Substitutions in a nanobody against a clostridial isochorismatase family protein

The target is an isochorismatase family protein from Clostridia, or possibly one domain of it: MKLLVIDMQKGLAIDELYDFDGFMKKVVRLINKARKNNVEVIYFQHDAGAGTGLSAGDEAFEIADRVAPKESEKVYVKTINSCFGNADFVGYLKRSGEKELMIVGLQTDFCIDATIKSAFEKGYKVFVPSGANTTFDNPLLSADKACKYFSEWIWQGSFADCVSFAAALKLLEHN

The starting nanobody, numbered sequentially along its chain, is: DVQLVESGGGLVQPGGSLRLSCAASESYLILGEMAWYRQGPGEQRELVAVINWLGGLFYADSVKGRFTISRDNAKNMVYLLMSNLRPEDTAVYYCNRLNKEPWGQGTQVTVSS

The two are predicted to dock like this:
């Protein structure tokens, strides 16, 4: 199994996120559990393009200190919502022979959703820990409703195994 | 606290164009989602447009195809480019972080002959 930590960047990992404190604690615990059990942790940064405020060289682009990668851990940059838009990541994942992914990070309705669906279509088994992805309010849905809509209505049974947080920790122990 | 200052309003003829500006007073780190609202005479404040960094764009049906929201990191600014303006676009325009206090004073746009 590999743990994908998506877009945990300073400009996105802010306290306006639904259940920010709970979300951050869960992501930190999953990263720590993965490291202790030799599950590879792979990071992604979204680059929205120069002049957007979320691009290489911007403070908002940097990964949040609370979830900072270790020097030995891979960090990929992506320019589309799906992590599978990075060819180096796709090539690495294929060469590794790994078929199981655990996906955490930001945002539920953008890069998380795009990455889950891309992984499913490429034949990976996807695990999504409860409370380990979140988003902001949007004009159509409050953030809590958006999180429930994607996990309970869209992903579960069709694209991913949406597991409890306790089950996610146990999955990381089995390596 | 982020303070947001709207500017660029004015009097314009129907069919004209105008660019509104929203200056942020603090670090861009707290501006992940930005919106424009407007309030016409005797009306409730309504959402006009939203932008985020991940490709999230929203436009009210009344302004689709005529208005464009954008962001400039180098200037710490959010813009609303309004084209093909109509008298019904007459309102005070506000920028905001998706309906969060506090609100700025706004900038008046008046579309008339």
């Amino acid at each position: 199994m590999k743990l994908l930590v998506i877009d945990m960047q300073k400009g996105l990992a802010i306290d306006e996120l639904y259940d920010f404190d709970g979300f951050m604690k869960k992501v930190v615990r999953l990263i720590n559990k993965a490291r202790k059990n030799n599950v590879e942790v792979i990071y992604f940064q979204h680059d929205a393009g120069a002049g957007t405020g979320l691009s290489a060289g911007d403070e908002a682009f940097e990964i949040a200190d609370r979830v900072a990668p270790k020097e030995s851990e891979k960090v990929y940059v992506k320019t589309i919502n799906s992590c599978f838009g990075n060819a180096d990541f796709v090539g690495y994942l294929k060469r590794s022979g790994e078929k199981e992914l655990m996906i955490v990070g930001l945002q539920t309705d953008f890069c998380i959703d795009a990455t889950i669906k891309s992984a499913f279509e490429k034949g990976y088994k996807v695990f999504v820990p409860s409370g380990a992805n979140t988003t902001f309010d949007n004009p159509l849905l409050s953030a809590d409703k958006a999180c429930k809509y994607f996990s309970e209505w869209i992903w579960q049974g069709s694209f991913a195994d949406c597991v409890s947080f306790a089950a996610a920790l146990k999955l990381l122990e089995h390596n | 606290d982020v303070q947001l200052v709207e500017s660029g309003g004015g009097l314009v003829q129907p069919g004209g164009s105008l660019r509104l500006s929203c200056a942020a007073s603090e670090s861009y780190l707290i501006l992940g989602e930005m919106a424009w609202y407007r309030q016409g005479p005797g009306e409730q404040r309504e959402l006009v447009a939203v932008i985020n960094w991940l490709g999230g764009l929203f436009y009210a049906d009344s302004v689709k195809g005529r208005f464009t929201i954008s962001r400039d990191n180098a200037k710490n600014m959010v813009y609303l480019l309004m084209s093909n303006l109509r008298p019904e676009d007459t309102a005070v325009y506000y920028c905001n972080r998706l309906n969060k206090e506090p609100w700025g004073q706004g900038t008046q746009v008046t579309v008339s002959s």

All structures and binding outcomes here are computer predictions, not measurements.

Candidate 1. In simulations of the complex, the CDR1 variant Ile30Phe is predicted to bind more favorably than the starting sequence. The binder's Ile30 has no lasting contact, whereas Phe30 rests against the target's loop residues Gly11, Leu12, Gly53 and Leu54. Glycines leave the backbone exposed, so a flat ring probably fits well here, with the leucines adding nonpolar surface. The pose shifts: the binder's Trp53 leaves target Gly11, meets His46 and hydrogen bonds to Gln107, while the binder's Leu54 loses target Gln107 and a backbone hydrogen bond to Asn81. This candidate becomes the parent sequence.

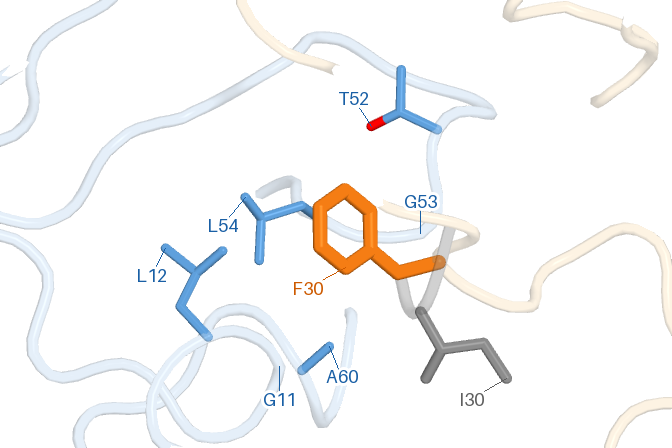
Ile30Phe near target Gly11, Leu12, Gly53 and Leu54, with the old binder laid onto the new pose, the old side chain gray, the new one orange and target residues blue. Each close-up shows one of several predicted models, with close polar atoms joined by dashes; the text follows the consensus of the predictions, so the two can differ.

Candidate 2. Swap in Leu29Gly, Phe30Asn, Leu54Ala and Arg97Lys, and the nanobody ends up a much weaker predicted binder. The small, polar Asn30 only grazes target Gly11, and Ala54 in CDR2 lacks the leucine's contacts with target Phe110 and Cys111. Gly29 gives up a faint touch on the target, Lys97 stays at the fringe of target Glu16, and the pose moves. Lost nonpolar contact is a likely cause, though no single substitution can be blamed. The parent sequence stays.

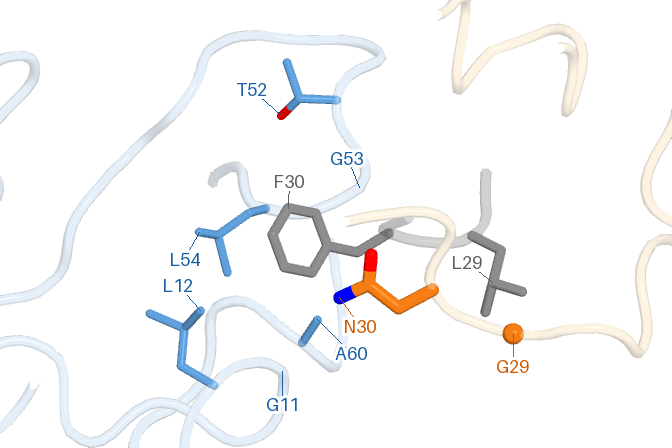
Phe30Asn and Leu29Gly near target Gly11, Leu12, Thr52, Gly53 and Leu54.

Candidate 3. Engineered into CDR3 of the parent sequence, Lys100Tyr loosens predicted binding. Lys100 lies against target Glu16 and forms a salt bridge with it, while the uncharged tyrosine finds no partner. As the pose shifts, the binder's Asn99 gains a hydrogen bond to target Asp137, but its Phe30 slips off target Leu12, Gly53 and Leu54. The cost may come from both the lost charge pair and the displaced ring. Lys100 is kept.

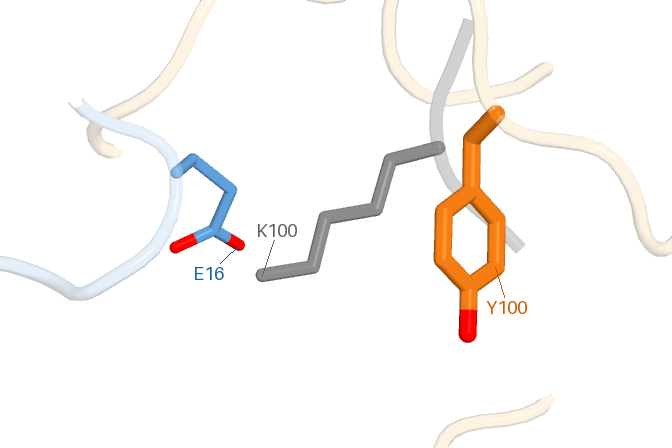
Lys100Tyr near target Glu16.

Candidate 4. The computed effect of Gly32Val, in CDR1, is strongly positive. Glycine has no side chain to offer, while valine reaches target Phe136. The binder's Leu29 also gains contact with target Lys10, Glu59 and Ala60, although its Lys100 no longer lies against Glu16. The branched, nonpolar valine plausibly fills a space beside the aromatic ring, and it may also stiffen CDR1. This is the new parent sequence.

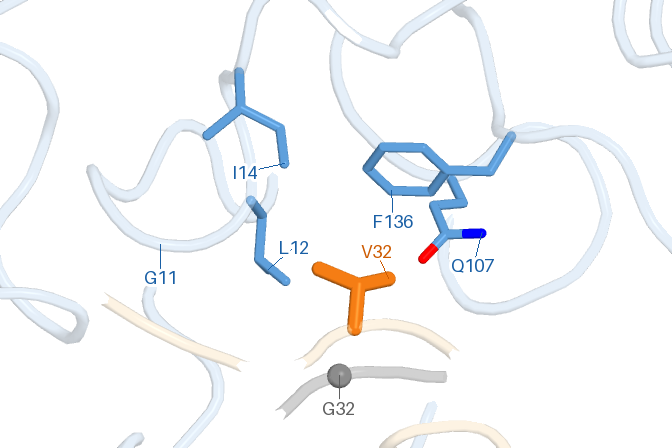
Gly32Val near target Leu12, Ile14, Gln107 and Phe136.

Candidate 5. With Gly55Asp in CDR2, the binder appears in the model to match the parent sequence. Neither residue engages the target, so the added charge presumably sits in solvent. The substitution is not carried forward.

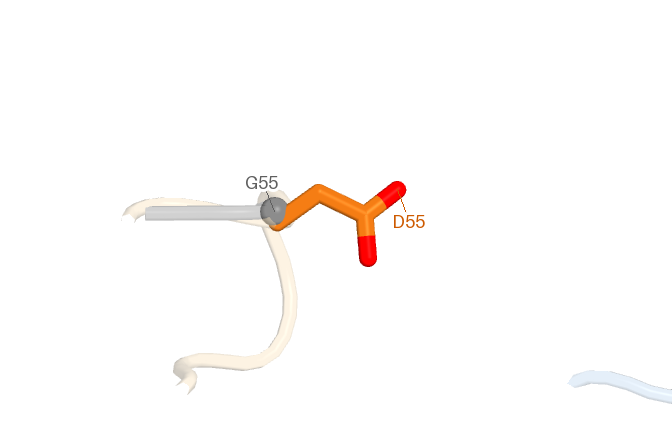
Gly55Asp, with no target residue close enough to be drawn.

Candidate 6. In simulations, the CDR3 variant Arg97Lys is predicted to bind about as favorably as the parent sequence. Both side chains form a salt bridge with target Glu16, which suggests that either positive group will serve. The binder's Phe58 loses contact with target Leu140 at no evident cost. Arg97 stays.

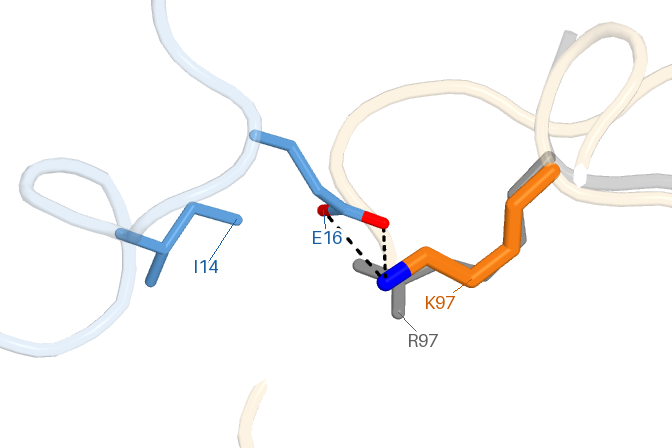
Arg97Lys near target Ile14 and Glu16.

Candidate 7. Introduce Phe30Glu, Val32Tyr, Val50Phe and Trp53Thr together, and predicted binding ends up far weaker. The model cannot place this variant reliably, so only the old contacts can guide us. The substitutions remove the Phe30 ring and also Trp53, which touches target Leu12, His46 and Leu54 and hydrogen bonds to Gln107. They also put bulky rings where valines meet target Phe136 and Pro139. Lost contacts and crowding could both contribute, and the parent sequence is unchanged.

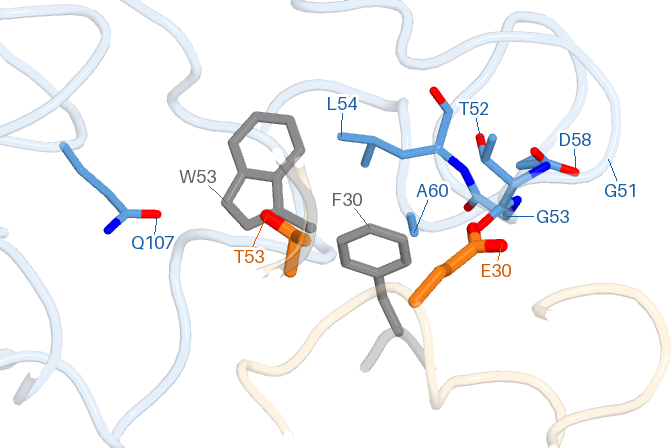
Trp53Thr and Phe30Glu, with the variant laid onto the earlier design's pose, near target Thr52, Gly53, Leu54, Ala60 and Gln107.

Candidate 8. Built into CDR3, Leu98Phe roughly preserves predicted binding. Leu98 lies against target Asp137 and Asn138, whereas the phenylalanine settles on nothing. A leucine against these polar residues may contribute little to begin with. The parent sequence keeps Leu98.

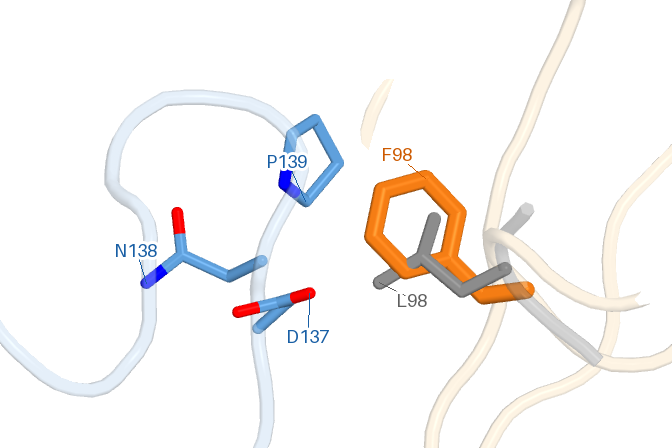
Leu98Phe near target Asp137, Asn138 and Pro139.

Candidate 9. The modelled effect of Phe30Tyr is strongly negative. Tyrosine adds only a hydroxyl, yet the ring abandons target Gly11, Leu12, Gly53, Leu54 and Ala60 and meets Ile14 instead. The binder's Trp53 trades target His46 and the Gln107 hydrogen bond for Gly11 and a hydrogen bond to the Thr52 backbone, much as in the starting design. The site seems to have no room or no partner for a polar ring tip. Phe30 is retained.

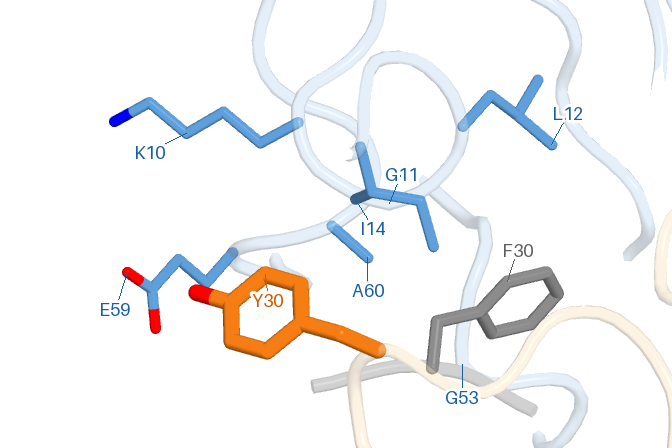
Phe30Tyr near target Gly11, Leu12, Ile14, Gly53 and Ala60.

Candidate 10. With Phe30Glu, Glu33Pro, Leu54Phe and Leu98Lys in place, the binder is predicted to fall far short of the parent sequence. No dependable pose emerges, so the new contacts are unknown. A charge replaces the ring at position 30, proline constrains CDR1, a larger residue replaces the leucine beside target His46 and Phe110, and lysine replaces the one beside Asp137 and Asn138. Losing Phe30 is a reasonable suspect, but the effects cannot be separated. None of the substitutions is kept.

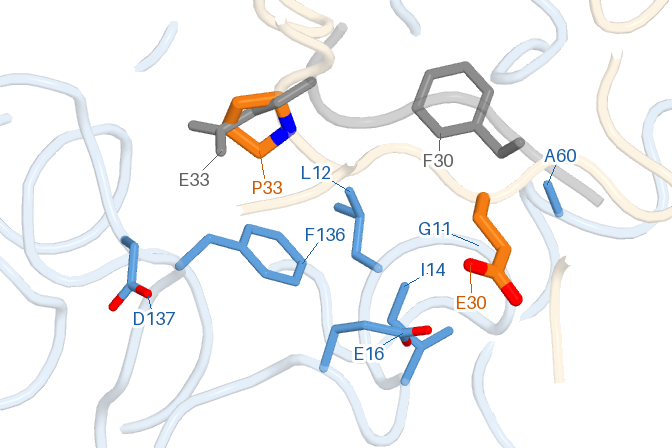
Phe30Glu and Glu33Pro near target Gly11, Leu12, Ala60, Phe136 and Asp137.

Candidate 11. In simulations, the variant carrying Tyr28His, Leu29Ala, Gly56Asn and Leu98Phe is predicted to bind more favorably than the parent sequence. In CDR1, His28 brushes target Gly53 where tyrosine made no contact, and Ala29 gives up the leucine's contacts with target Lys10, Glu59 and Ala60. In CDR2, Asn56 reaches target Phe110, which glycine did not. Phe98 now lies against target Ile14, Glu16 and Phe136, a more nonpolar setting than Leu98 had, and the salt bridge to Glu16 passes from the binder's Arg97 to Lys100. Leu98Phe alone was neutral in candidate 8, so its new placement seems to depend on the other changes, and the gain belongs to the set. All four enter the parent sequence.

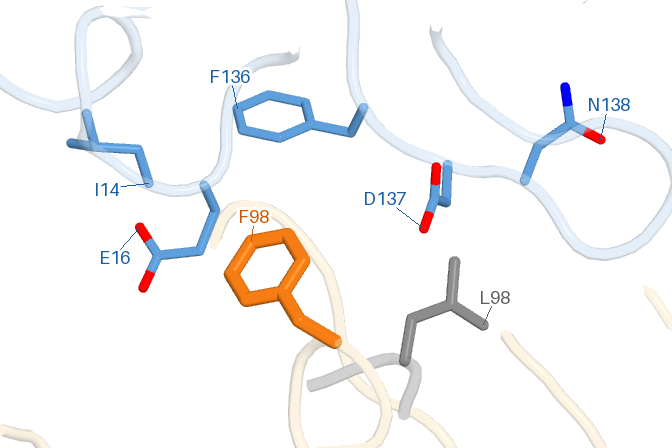
Leu98Phe near target Ile14, Glu16, Phe136, Asp137 and Asn138.

Candidate 12. Swap in Leu54Asp in CDR2, and the nanobody becomes a weaker predicted binder. Its Leu54 leans on target Phe110, while aspartate only skims His46 and Asn81. A carboxylate is costly to pull out of water and is probably a poor replacement for a hydrocarbon beside that ring. The binder keeps its leucine.

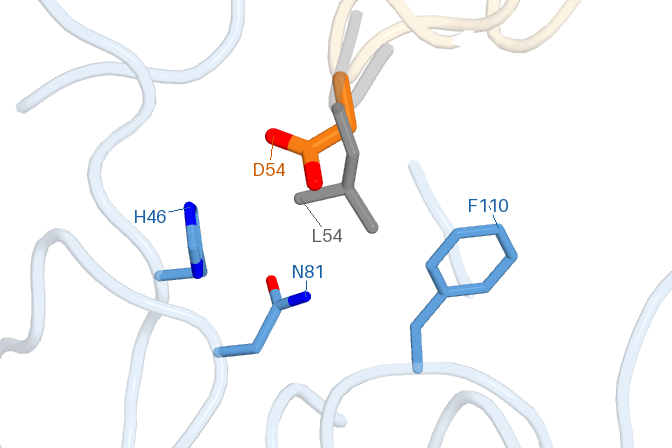
Binder Leu54Asp near target His46, Asn81 and Phe110.

Candidate 13. Engineered into CDR2, Val50Ile leaves predicted binding about the same. Both branched residues touch target Pro139, and the extra carbon finds no new partner. Val50 remains in the parent sequence.

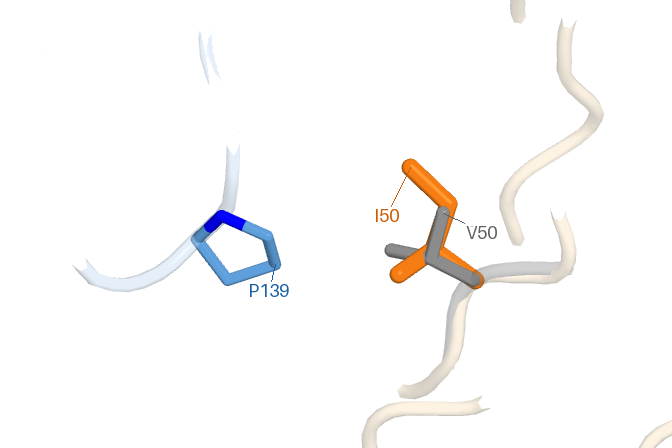
Val50Ile near target Pro139.

Candidate 14. The combined effect of His28Ser, Phe30Leu, Phe58Tyr and Lys100Arg on computed binding is negative. Tyr58 keeps the contacts with target Pro139 and Leu140, and Arg100 keeps the salt bridge to Glu16. Ser28 loses a marginal touch on target Gly53, and Leu30 holds none of the phenylalanine's contacts, although the binder's Leu31 picks up target Leu54. The contacts point toward position 30, where isoleucine also failed to engage, but this candidate does not isolate it. The parent sequence stands.

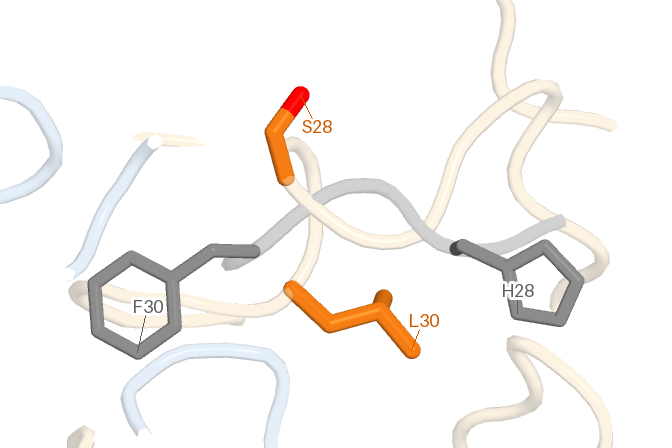
Phe30Leu and His28Ser, with the old binder laid onto the new pose and no target residue close enough to be drawn.

Candidate 15. With Phe98Lys in place, the binder appears in the model to underperform the parent sequence by a wide margin. Lys98 forms a salt bridge with target Glu16, as does the binder's Arg97, but the contacts with Ile14 and Phe136 disappear. The binder's Phe30 also loses target Gly11, Leu12 and Gly53. Added charge pairing evidently does not repay the lost nonpolar contact, and in this parent sequence the ring may help keep CDR1 seated. Phe98 stays.

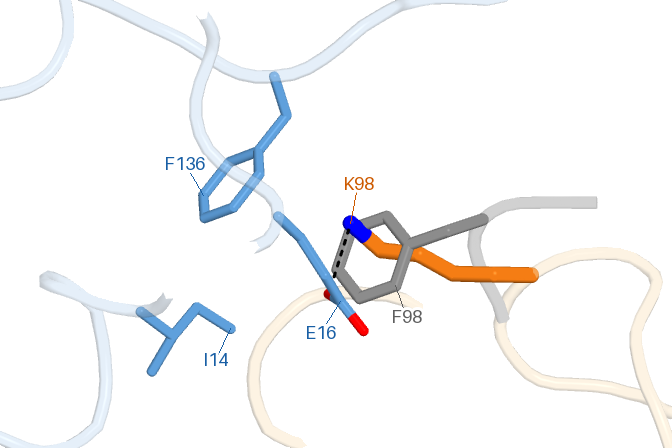
Phe98Lys near target Ile14, Glu16 and Phe136.

Candidate 16. In simulations, the CDR1 variant Glu33Gln is predicted to bind about as favorably as the parent sequence. Removing a negative charge near target Asp137 might be expected to help, but both side chains make only glancing contact, perhaps too little for charge to matter. The substitution is not adopted.

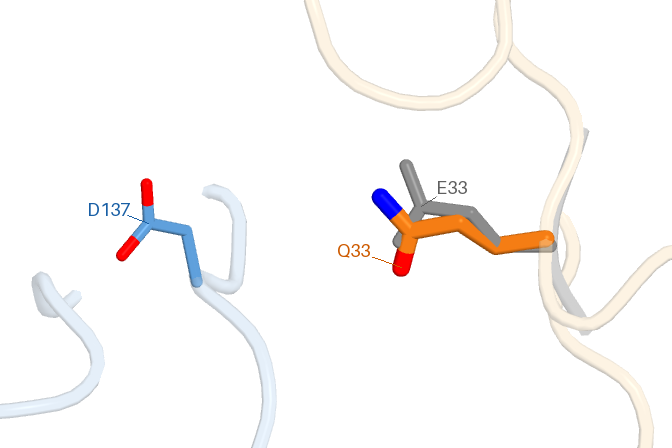
Glu33Gln near target Asp137.

The best design overall is candidate 11, which carries Tyr28His, Leu29Ala, Ile30Phe, Gly32Val, Gly56Asn and Leu98Phe. It is predicted to bind far more favorably than the starting nanobody, with a confidently modelled interface.

Its sequence is: DVQLVESGGGLVQPGGSLRLSCAASESHAFLVEMAWYRQGPGEQRELVAVINWLGNLFYADSVKGRFTISRDNAKNMVYLLMSNLRPEDTAVYYCNRFNKEPWGQGTQVTVSS

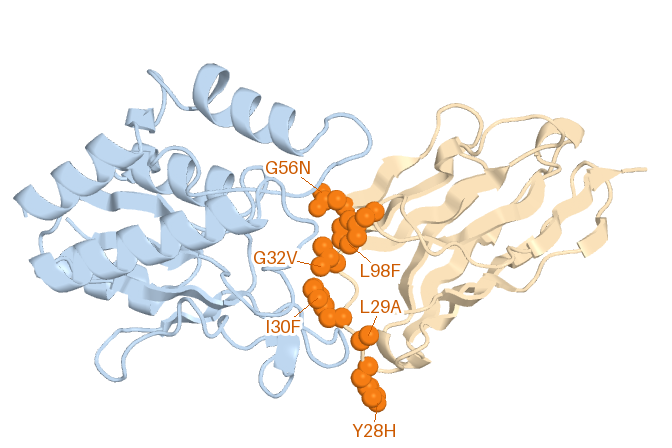
The whole final complex, with the target pale blue, the binder pale orange and side chains that differ from the start as orange spheres.

For this target, the predictions favor well-fitted nonpolar side chains against a surface made mostly of loops. The clearest preferences in the binder are phenylalanine at position 30, against target Gly11, Leu12, Gly53, Leu54 and Ala60, and valine rather than glycine at 32, against Phe136. Alongside the other substitutions of candidate 11, phenylalanine at 98 covers target Ile14, Glu16 and Phe136. A positive side chain at 97 or 100 pairs with Glu16, and both lysine and arginine can form that bridge.

In CDR2, the modelled interface rests on Trp53, which contacts target Leu12, His46, Ala48 and Leu54 and hydrogen bonds to Gln107, though it is never varied alone. The binder's Leu54 and Asn56 meet target Phe110. Valine or isoleucine at 50 joins Phe58 and framework Leu47 around target Pro139, and framework Asn73 touches Thr52.

The predictions disfavor replacing Phe30, even with tyrosine, putting aspartate at binder position 54, trading the Phe98 ring for lysine, and exchanging Lys100 for tyrosine where it pairs with Glu16. The charge changes tried at positions 33 and 55, at or beyond the edge of the interface, make little predicted difference.